Antibody variants against a DUF3553 domain-containing protein

The target is a DUF3553 domain-containing protein from Bacillota, or one domain of it: MLDHTEIKKGDRVRHRLFGKGTVTDTLSLGDDTVVTIEFDSGVTKKLCVVVSDLEYADDMPEQKNS

The starting antibody Fv, numbered sequentially along each chain, is: VH: QVQLVQSGAEVKKPGSSVKVSCKASGGIFSDQILHWVRQAPGQGLEYLGYIFPFEDYTNYNEKFKGRVTITADKSTSTAYMELSSLRSEDTAVYYCARLDTFSSEPEGGYWGQGTMVTVSS VL: DVVMTQSPLSLPVTLGQPASISCRSSQSLLKSNGDTYLYWFQQRPGQSPRRLIYKASNRDSGVPDRFSGSGSGTDFTLKISRVEAEDVGVYYCMQAAHGPLTFGQGTKLEIK

This is the structural model for those sequences.
Amino acid sequence: MLDHTEIKKGDRVRHRLFGKGTVTDTLSLGDDTVVTIEFDSGVTKKLCVVVSDLEYADDMPEQKNS
Amino acid sequence: QVQLVQSGAEVKKPGSSVKVSCKASGGIFSDQILHWVRQAPGQGLEYLGYIFPFEDYTNYNEKFKGRVTITADKSTSTAYMELSSLRSEDTAVYYCARLDTFSSEPEGGYWGQGTMVTVSS
Amino acid sequence: DVVMTQSPLSLPVTLGQPASISCRSSQSLLKSNGDTYLYWFQQRPGQSPRRLIYKASNRDSGVPDRFSGSGSGTDFTLKISRVEAEDVGVYYCMQAAHGPLTFGQGTKLEIK
Repeated sequence: MLDHTEIKKGDRVRHRLFGKGTVTDTLSLGDDTVVTIEFDSGVTKKLCVVVSDLEYADDMPEQKNS
Repeated sequence: QVQLVQSGAEVKKPGSSVKVSCKASGGIFSDQILHWVRQAPGQGLEYLGYIFPFEDYTNYNEKFKGRVTITADKSTSTAYMELSSLRSEDTAVYYCARLDTFSSEPEGGYWGQGTMVTVSS
Repeated sequence: DVVMTQSPLSLPVTLGQPASISCRSSQSLLKSNGDTYLYWFQQRPGQSPRRLIYKASNRDSGVPDRFSGSGSGTDFTLKISRVEAEDVGVYYCMQAAHGPLTFGQGTKLEIK
């Protein structure tokens, strides 16, 4: 689960409705953080992290063969 | 050209409620955060809370929890702030403001014109 | 709640002279992302507040360059290099690093 106190510019995220995007700015509301996200679709949104069901979206985890 | 236009001044008796509207134009209403702030005569600014219309989520300053209700109607791009159990100390100008008031955007934030609420017997 | 303390609360200034307003917070306004969540607002007589400075030192578009913000951590300053008649009003600092958002008491700038 995404932690609003740790999210930062450059993070890759996923939103259920808007898909993948990159955090381009963060703004504290104290109890929440607003992020500006440039989605890969070209849409830019400002979202409250706590209420927006964001997840980190890594390109791929580094693969480890076991 | 984001604009926030608030409802007109109100005179209320102690113990009643007031509901102030804030109509937004420009931009996408549901993906913006609207904040409410008040200012008693001759005094400073006091934060009430915010609403995120996309998720219909509210967060209130604990000082006002239980008396304040913030809502939004996405179909009319209008937010509302209702304050109940009014007292004389609630006499103030009530402002709505967009999240852009706190953002890094170069045009600065957007504040409504304010709504004077006077509570007197 | 984070307490925001402004000084002075009343600031009479001669036209053309500099003015300086101090704002101190009871907790650091620096967040882990490197930003400092300190804002300055101007409220001219009879008007709604308008933002002058965001994130401690960044001037909003349309704000004259005679306004500047500085400071870090807990101590912040708004400076006006040459006060003009249009600068009359009340100036507020605000923090957004900690919930709930809180404002300073305001500094009334007036021409003497």

All structures and binding changes here are computed predictions, not measurements.

The first variant carries light G99L, at a CDR-L3 glycine that only grazes target L29, G30 and D31. With this mutation, the binder likely ranks alongside the parent sequence, meaning the best design so far. The leucine also brushes target D32 but makes no firm contact, which may explain the tie. It is not kept.

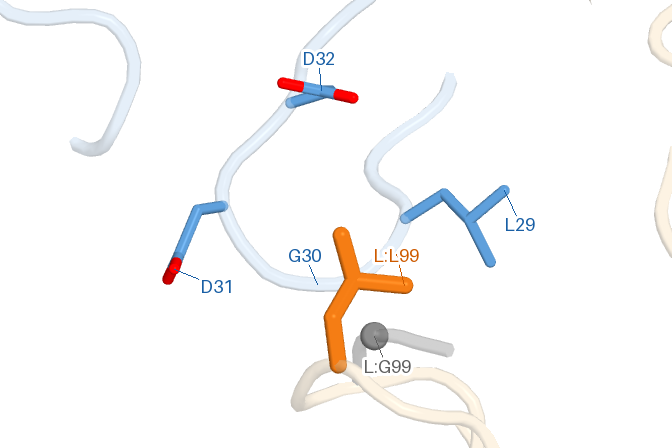
Light G99L near target L29, G30, D31 and D32, with the old residue gray, the new one orange and the target's residues blue. The close-ups each come from a single predicted structure, whose polar contacts are dashed; the description keeps to bonds found in a majority of the models.

Next comes heavy D100W + light A97S. Heavy D100, in CDR-H3, forms a salt bridge with target K46, while light A97 skims target S28 and G30. Carrying both, the binder is predicted to bind like the parent sequence, which stays. The tryptophan rests against target L27 and L29, perhaps making up for the lost bridge.

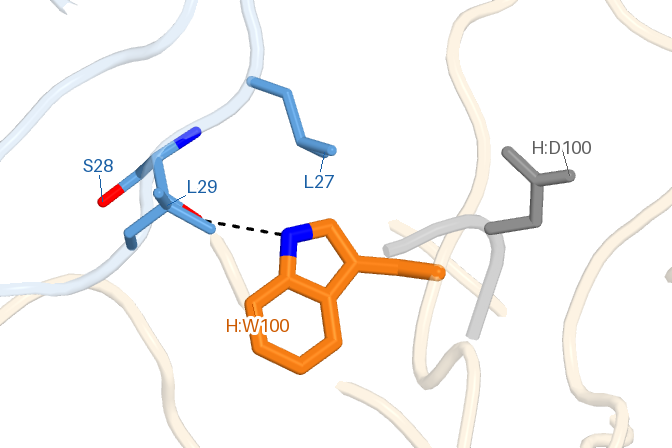
Heavy D100W beside target L27, S28 and L29.

Heavy F102W + light H98L changes a CDR-H3 ring lying against target L27 and a CDR-L3 histidine just reaching target G30. If these mutations were made, binding would probably be unchanged, so neither is kept. The larger ring spreads over target D25, L27, V34, V35, T36 and K46, but wider contact need not mean a better design.

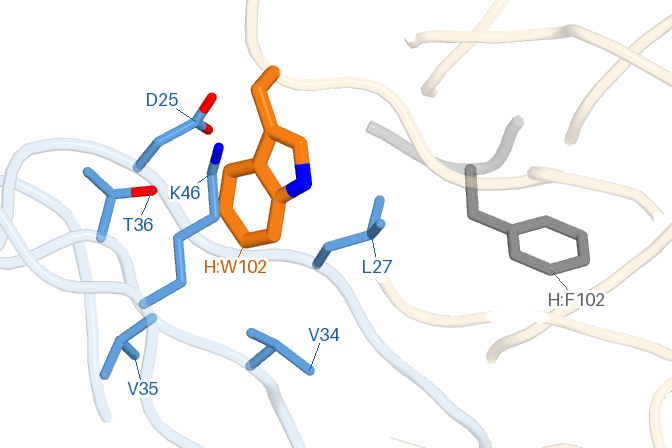
Heavy F102W among target D25, L27, V34, T36 and K46.

In heavy E105W + light Y37H, the CDR-H3 glutamate has no lasting target contact, and the CDR-L1 tyrosine covers target L27 and S28. The variant likely ranks level with the parent sequence and is set aside. The tryptophan finds no steady partner, and the histidine ring seems to stand in for tyrosine on the same residues.

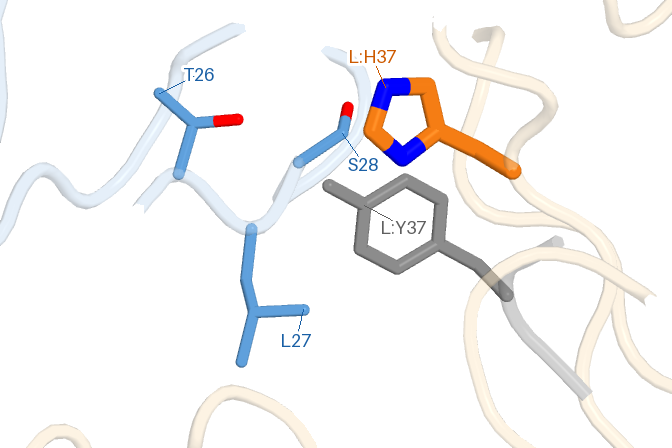
Light Y37H beside target T26, L27 and S28.

Heavy L99E puts a charge on a CDR-H3 residue that grazes target L27. Carrying it, the binder is expected to bind like the parent sequence, which stays. The glutamate approaches target K46 without forming a salt bridge, so the position seems peripheral.

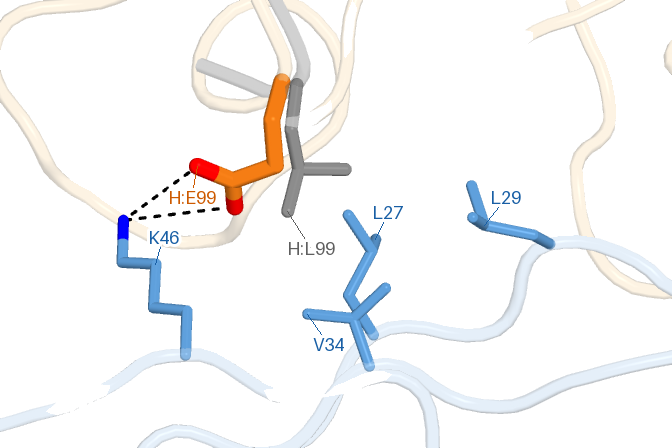
Heavy L99E near target L27, L29, V34 and K46.

Heavy E55Q removes the charge from a CDR-H2 residue in faint contact with target V51 and S52. If it were made, binding would probably be greatly improved, and this variant becomes the parent sequence. The glutamine lies against target L47 and hydrogen bonds to target S52 and the C48 backbone. Nearby, heavy Y57 gains a hydrogen bond to target D32. An amide can both donate and accept hydrogen bonds and costs less to bury than a carboxylate, which plausibly suits this site.

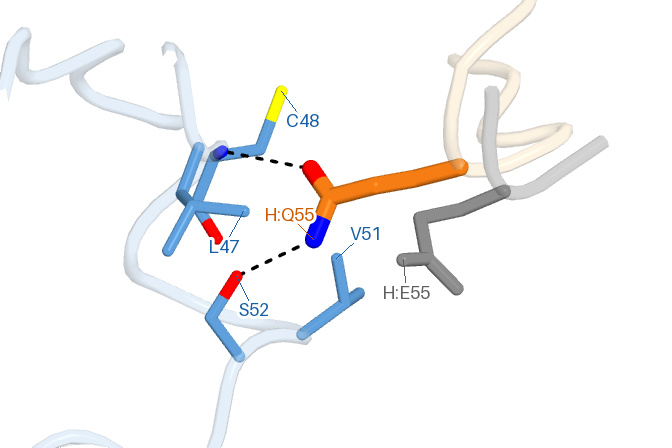
Heavy E55Q with target L47, C48, V51 and S52.

Heavy D100T + light Y37E replaces an aspartate that now rests on target L27 and a tyrosine that covers target L27 and S28 while bonding to the S28 backbone. With this pair, the binder likely ranks above the parent sequence, and both mutations are carried forward. The threonine touches target L27 and takes over the hydrogen bond to the S28 backbone, while the glutamate keeps contact with S28 alone. A short side chain with a hydroxyl may fit this strand well, though the two mutations' effects cannot be separated.

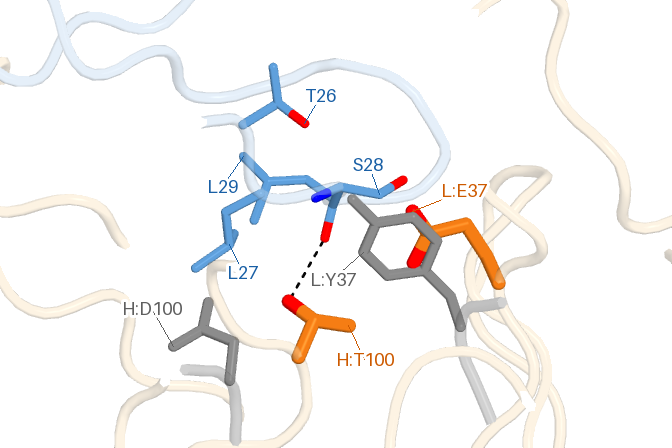
Heavy D100T + light Y37E along target T26, L27, S28 and L29.

Heavy I33V + heavy S104V alters a CDR-H1 isoleucine touching target L27, L29 and V34 and a CDR-H3 serine hydrogen bonded to target K9 and, through its backbone, D25. Carrying both, the binder is predicted to bind better than the parent sequence and replaces it. Heavy V33 touches only target L29, while heavy V104 keeps the backbone bond and leans on target K9 and D25. Added nonpolar contact at one site or less crowding at the other could be responsible.

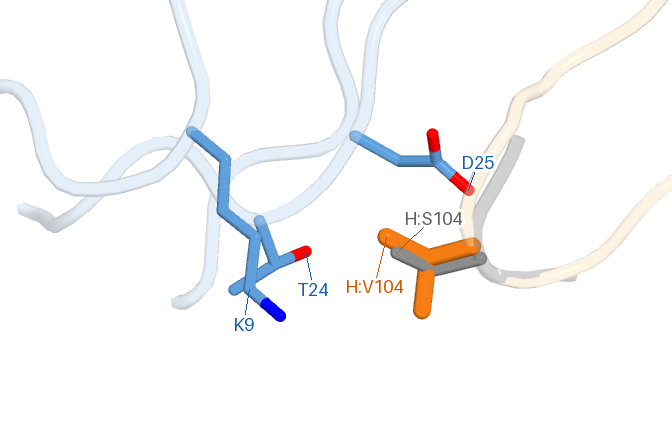
Heavy S104V next to target K9, T24 and D25.

In heavy T100V + light A96S, the threonine bonds to the backbone of target S28, and the CDR-L3 alanine uses its own backbone to bond to target S28 and G30. If both were changed, binding would probably be unaffected, so the parent sequence stays. The valine gives up the hydrogen bond but settles against target L27, perhaps an even trade. The serine preserves both backbone bonds.

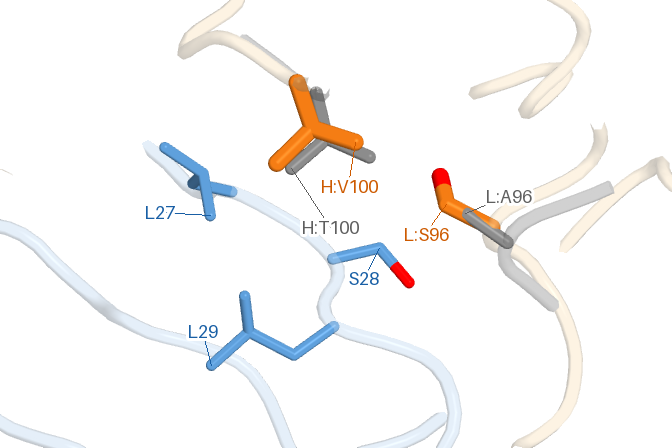
Heavy T100V + light A96S around target L27, S28 and L29.

Heavy V33R + heavy E107Y replaces the valine on target L29 and a CDR-H3 glutamate that skims target L27. With these mutations, the binder likely ranks far below the parent sequence, and they are dropped. The arginine bonds to the backbones of target L27 and D32, but the bonds from heavy Y57 to target D32 and from heavy T100 to target S28 disappear. The tyrosine hardly meets the target, so a long, charged side chain disturbing a hydrophobic patch is the likelier cause.

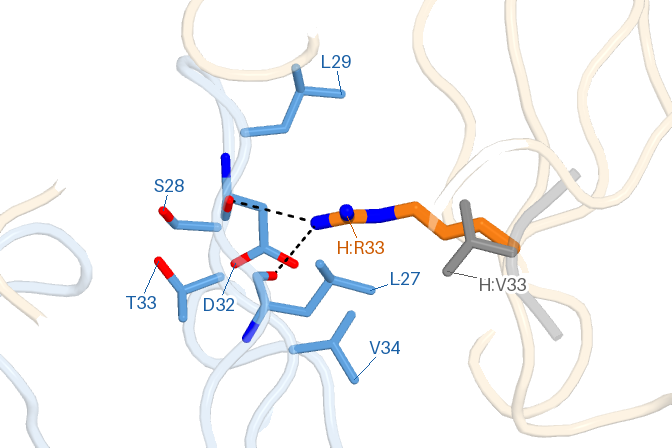
Heavy V33R among target L27, L29, D32 and V34.

Light S32F + light A97L enlarges a CDR-L1 serine, which touches target E6 and pairs backbones with target T5, and an alanine at the edge of target G30. Carrying them, the binder is expected to bind like the parent sequence, and neither is kept. The phenylalanine repeats the serine's contacts and the leucine only brushes target T5, S28 and G30, so the extra bulk appears to go unused.

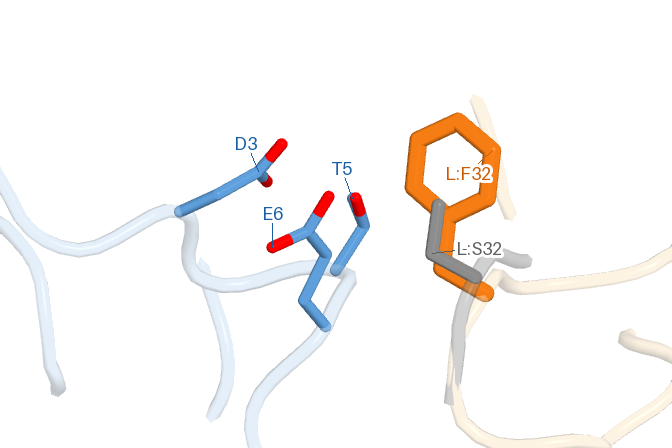
Light S32F near target D3, T5 and E6.

Heavy H35I + heavy Q55W changes a CDR-H1 histidine that grazes target L29 and the glutamine engaging target L47, C48 and S52. If these mutations were made, binding would probably be severely compromised, so they are discarded. The isoleucine has no lasting contact. The tryptophan stays on target L47 and bonds to the K46 backbone, but loses the bonds to C48 and S52, while heavy Y50 lets go of target D31. Given the earlier effect of heavy E55Q alone, losing the amide probably explains much of the decline.

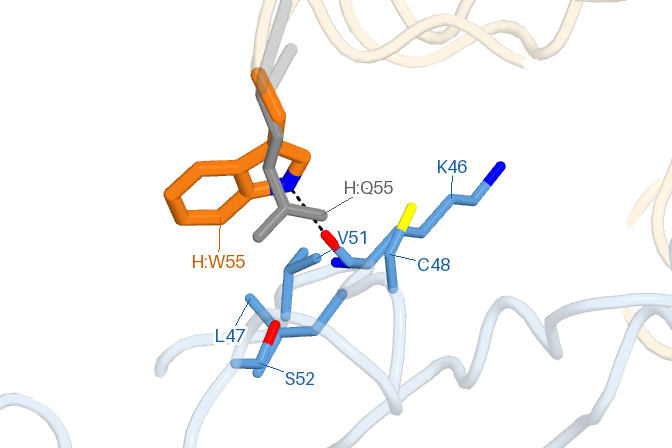
Heavy Q55W with target K46, L47, C48 and S52.

Heavy T100F puts a ring in place of the threonine bonded to the backbone of target S28. With it, the binder likely ranks below the parent sequence, which stays. The phenylalanine lies on target L27 without that bond, and heavy V104 loses its hold on target K9 and D25. Valine also lacked the bond and was tolerated, so bulk shifting the loop seems the better explanation. Tryptophan was tolerated too, but in an earlier parent sequence without heavy T100 or V104.

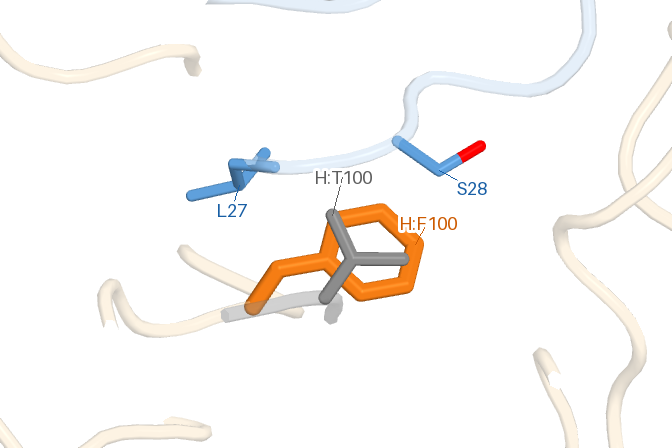
Heavy T100F beside target L27 and S28.

In heavy F102Y + heavy E107Y, the phenylalanine spans target D25, T26, L27, V34 and K46, and the glutamate just reaches target L27. Carrying both tyrosines, the binder is predicted to bind like the parent sequence, and they are not kept. Heavy Y102 covers the same surface, and heavy Y107 rests on target L27. This tolerance of heavy E107Y further implicates heavy V33R in the earlier decline.

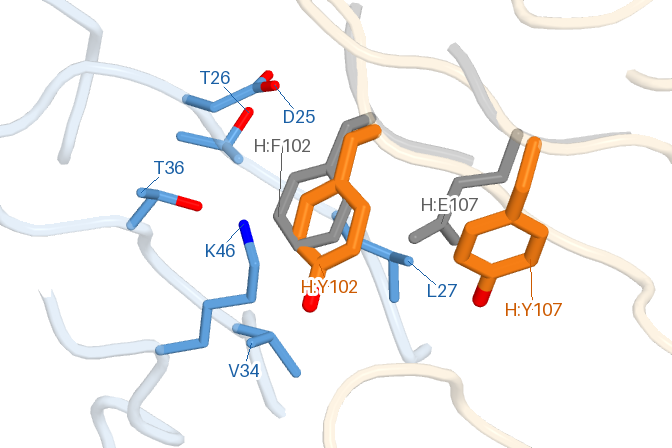
Heavy F102Y + heavy E107Y near target D25, T26, L27, V34 and K46.

Heavy F54E + light A96G changes a CDR-H2 ring on target L47 and the alanine whose backbone bonds to target S28 and G30. If both were made, binding would probably be much the same, so the parent sequence stays. The glutamate has no steady contact, suggesting that the ring is dispensable, though new bonds elsewhere may compensate. Glycine makes the same backbone bonds as alanine.

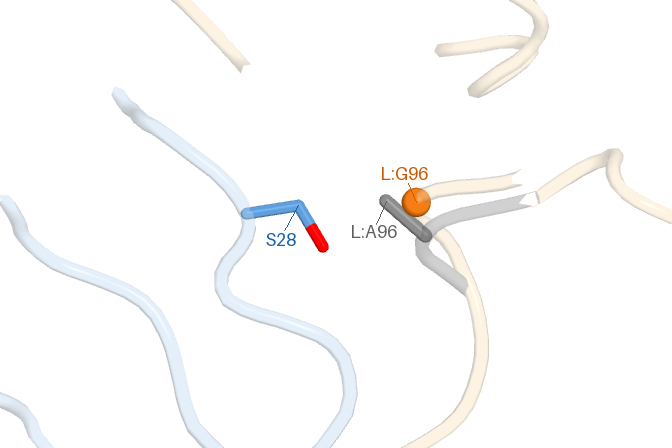
Light A96G next to target S28.

Heavy D31N + light G99I alters a CDR-H1 aspartate resting on target K46 and the glycine skimming target G30 and D31. This variant likely ranks alongside the parent sequence and is set aside. The asparagine keeps the contact with target K46, so the charge seems unnecessary. The isoleucine meets target D31 to no evident benefit.

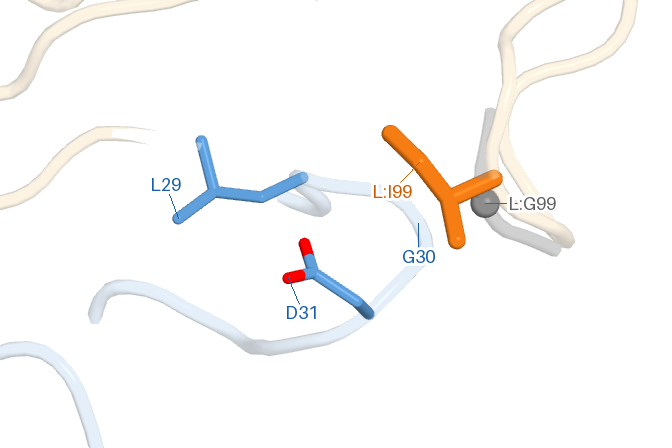
Light G99I beside target L29, G30 and D31.

Heavy T101H + light N33K replaces a CDR-H3 threonine grazing target T26 and L27 and a CDR-L1 asparagine that touches target E6 and K8 and bonds to the T5 and I7 backbones. Carrying both, the binder is predicted to bind worse than the parent sequence, which stays. The histidine remains marginal, while the lysine retains only the contact with target K8. Lost hydrogen bonds and neighboring positive charges may be the cause, although the histidine could contribute, since CDR-H3 contacts also shift.

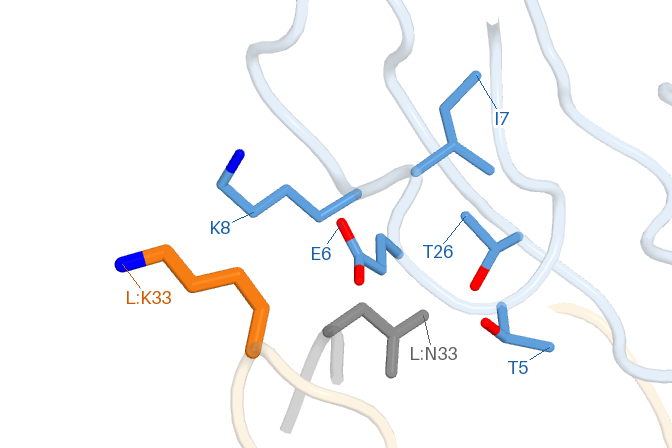
Light N33K along target T5, E6, I7 and K8.

The best design overall carries heavy I33V + heavy E55Q + heavy D100T + heavy S104V + light Y37E. It has a confidently modelled interface and is predicted to bind far better than the start. Its sequence is: VH: QVQLVQSGAEVKKPGSSVKVSCKASGGIFSDQVLHWVRQAPGQGLEYLGYIFPFQDYTNYNEKFKGRVTITADKSTSTAYMELSSLRSEDTAVYYCARLTTFSVEPEGGYWGQGTMVTVSS VL: DVVMTQSPLSLPVTLGQPASISCRSSQSLLKSNGDTELYWFQQRPGQSPRRLIYKASNRDSGVPDRFSGSGSGTDFTLKISRVEAEDVGVYYCMQAAHGPLTFGQGTKLEIK

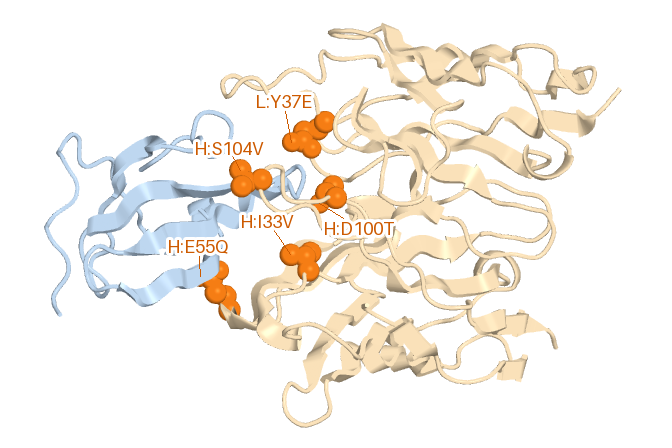
The final complex, with the target pale blue, the binder pale orange and the side chains that differ from the start as orange spheres.

Against this target, the predictions most clearly favor a neutral amide at heavy 55, where glutamine meets target L47, C48 and S52. Along the target stretch from D25 to L29, they favor compact side chains: valines at heavy 33 and 104, and threonine at heavy 100 together with glutamate at light 37, each supported as a pair. Valine is also tolerated at heavy 100, and all the aromatic rings tried at heavy 102 fare alike. Heavy Y50, F52 and Y57 supply further contacts but are untested. On the light chain, asparagine at 33 appears to suit the target loop from T5 to K8, while position 96 works through its backbone and accepts alanine, serine or glycine.

The predictions argue against glutamate or tryptophan at heavy 55, arginine at heavy 33, phenylalanine at heavy 100 and lysine at light 33, with less certainty where mutations came in pairs. Larger hydrophobic side chains at light 32, 97 and 99 bring no predicted gain.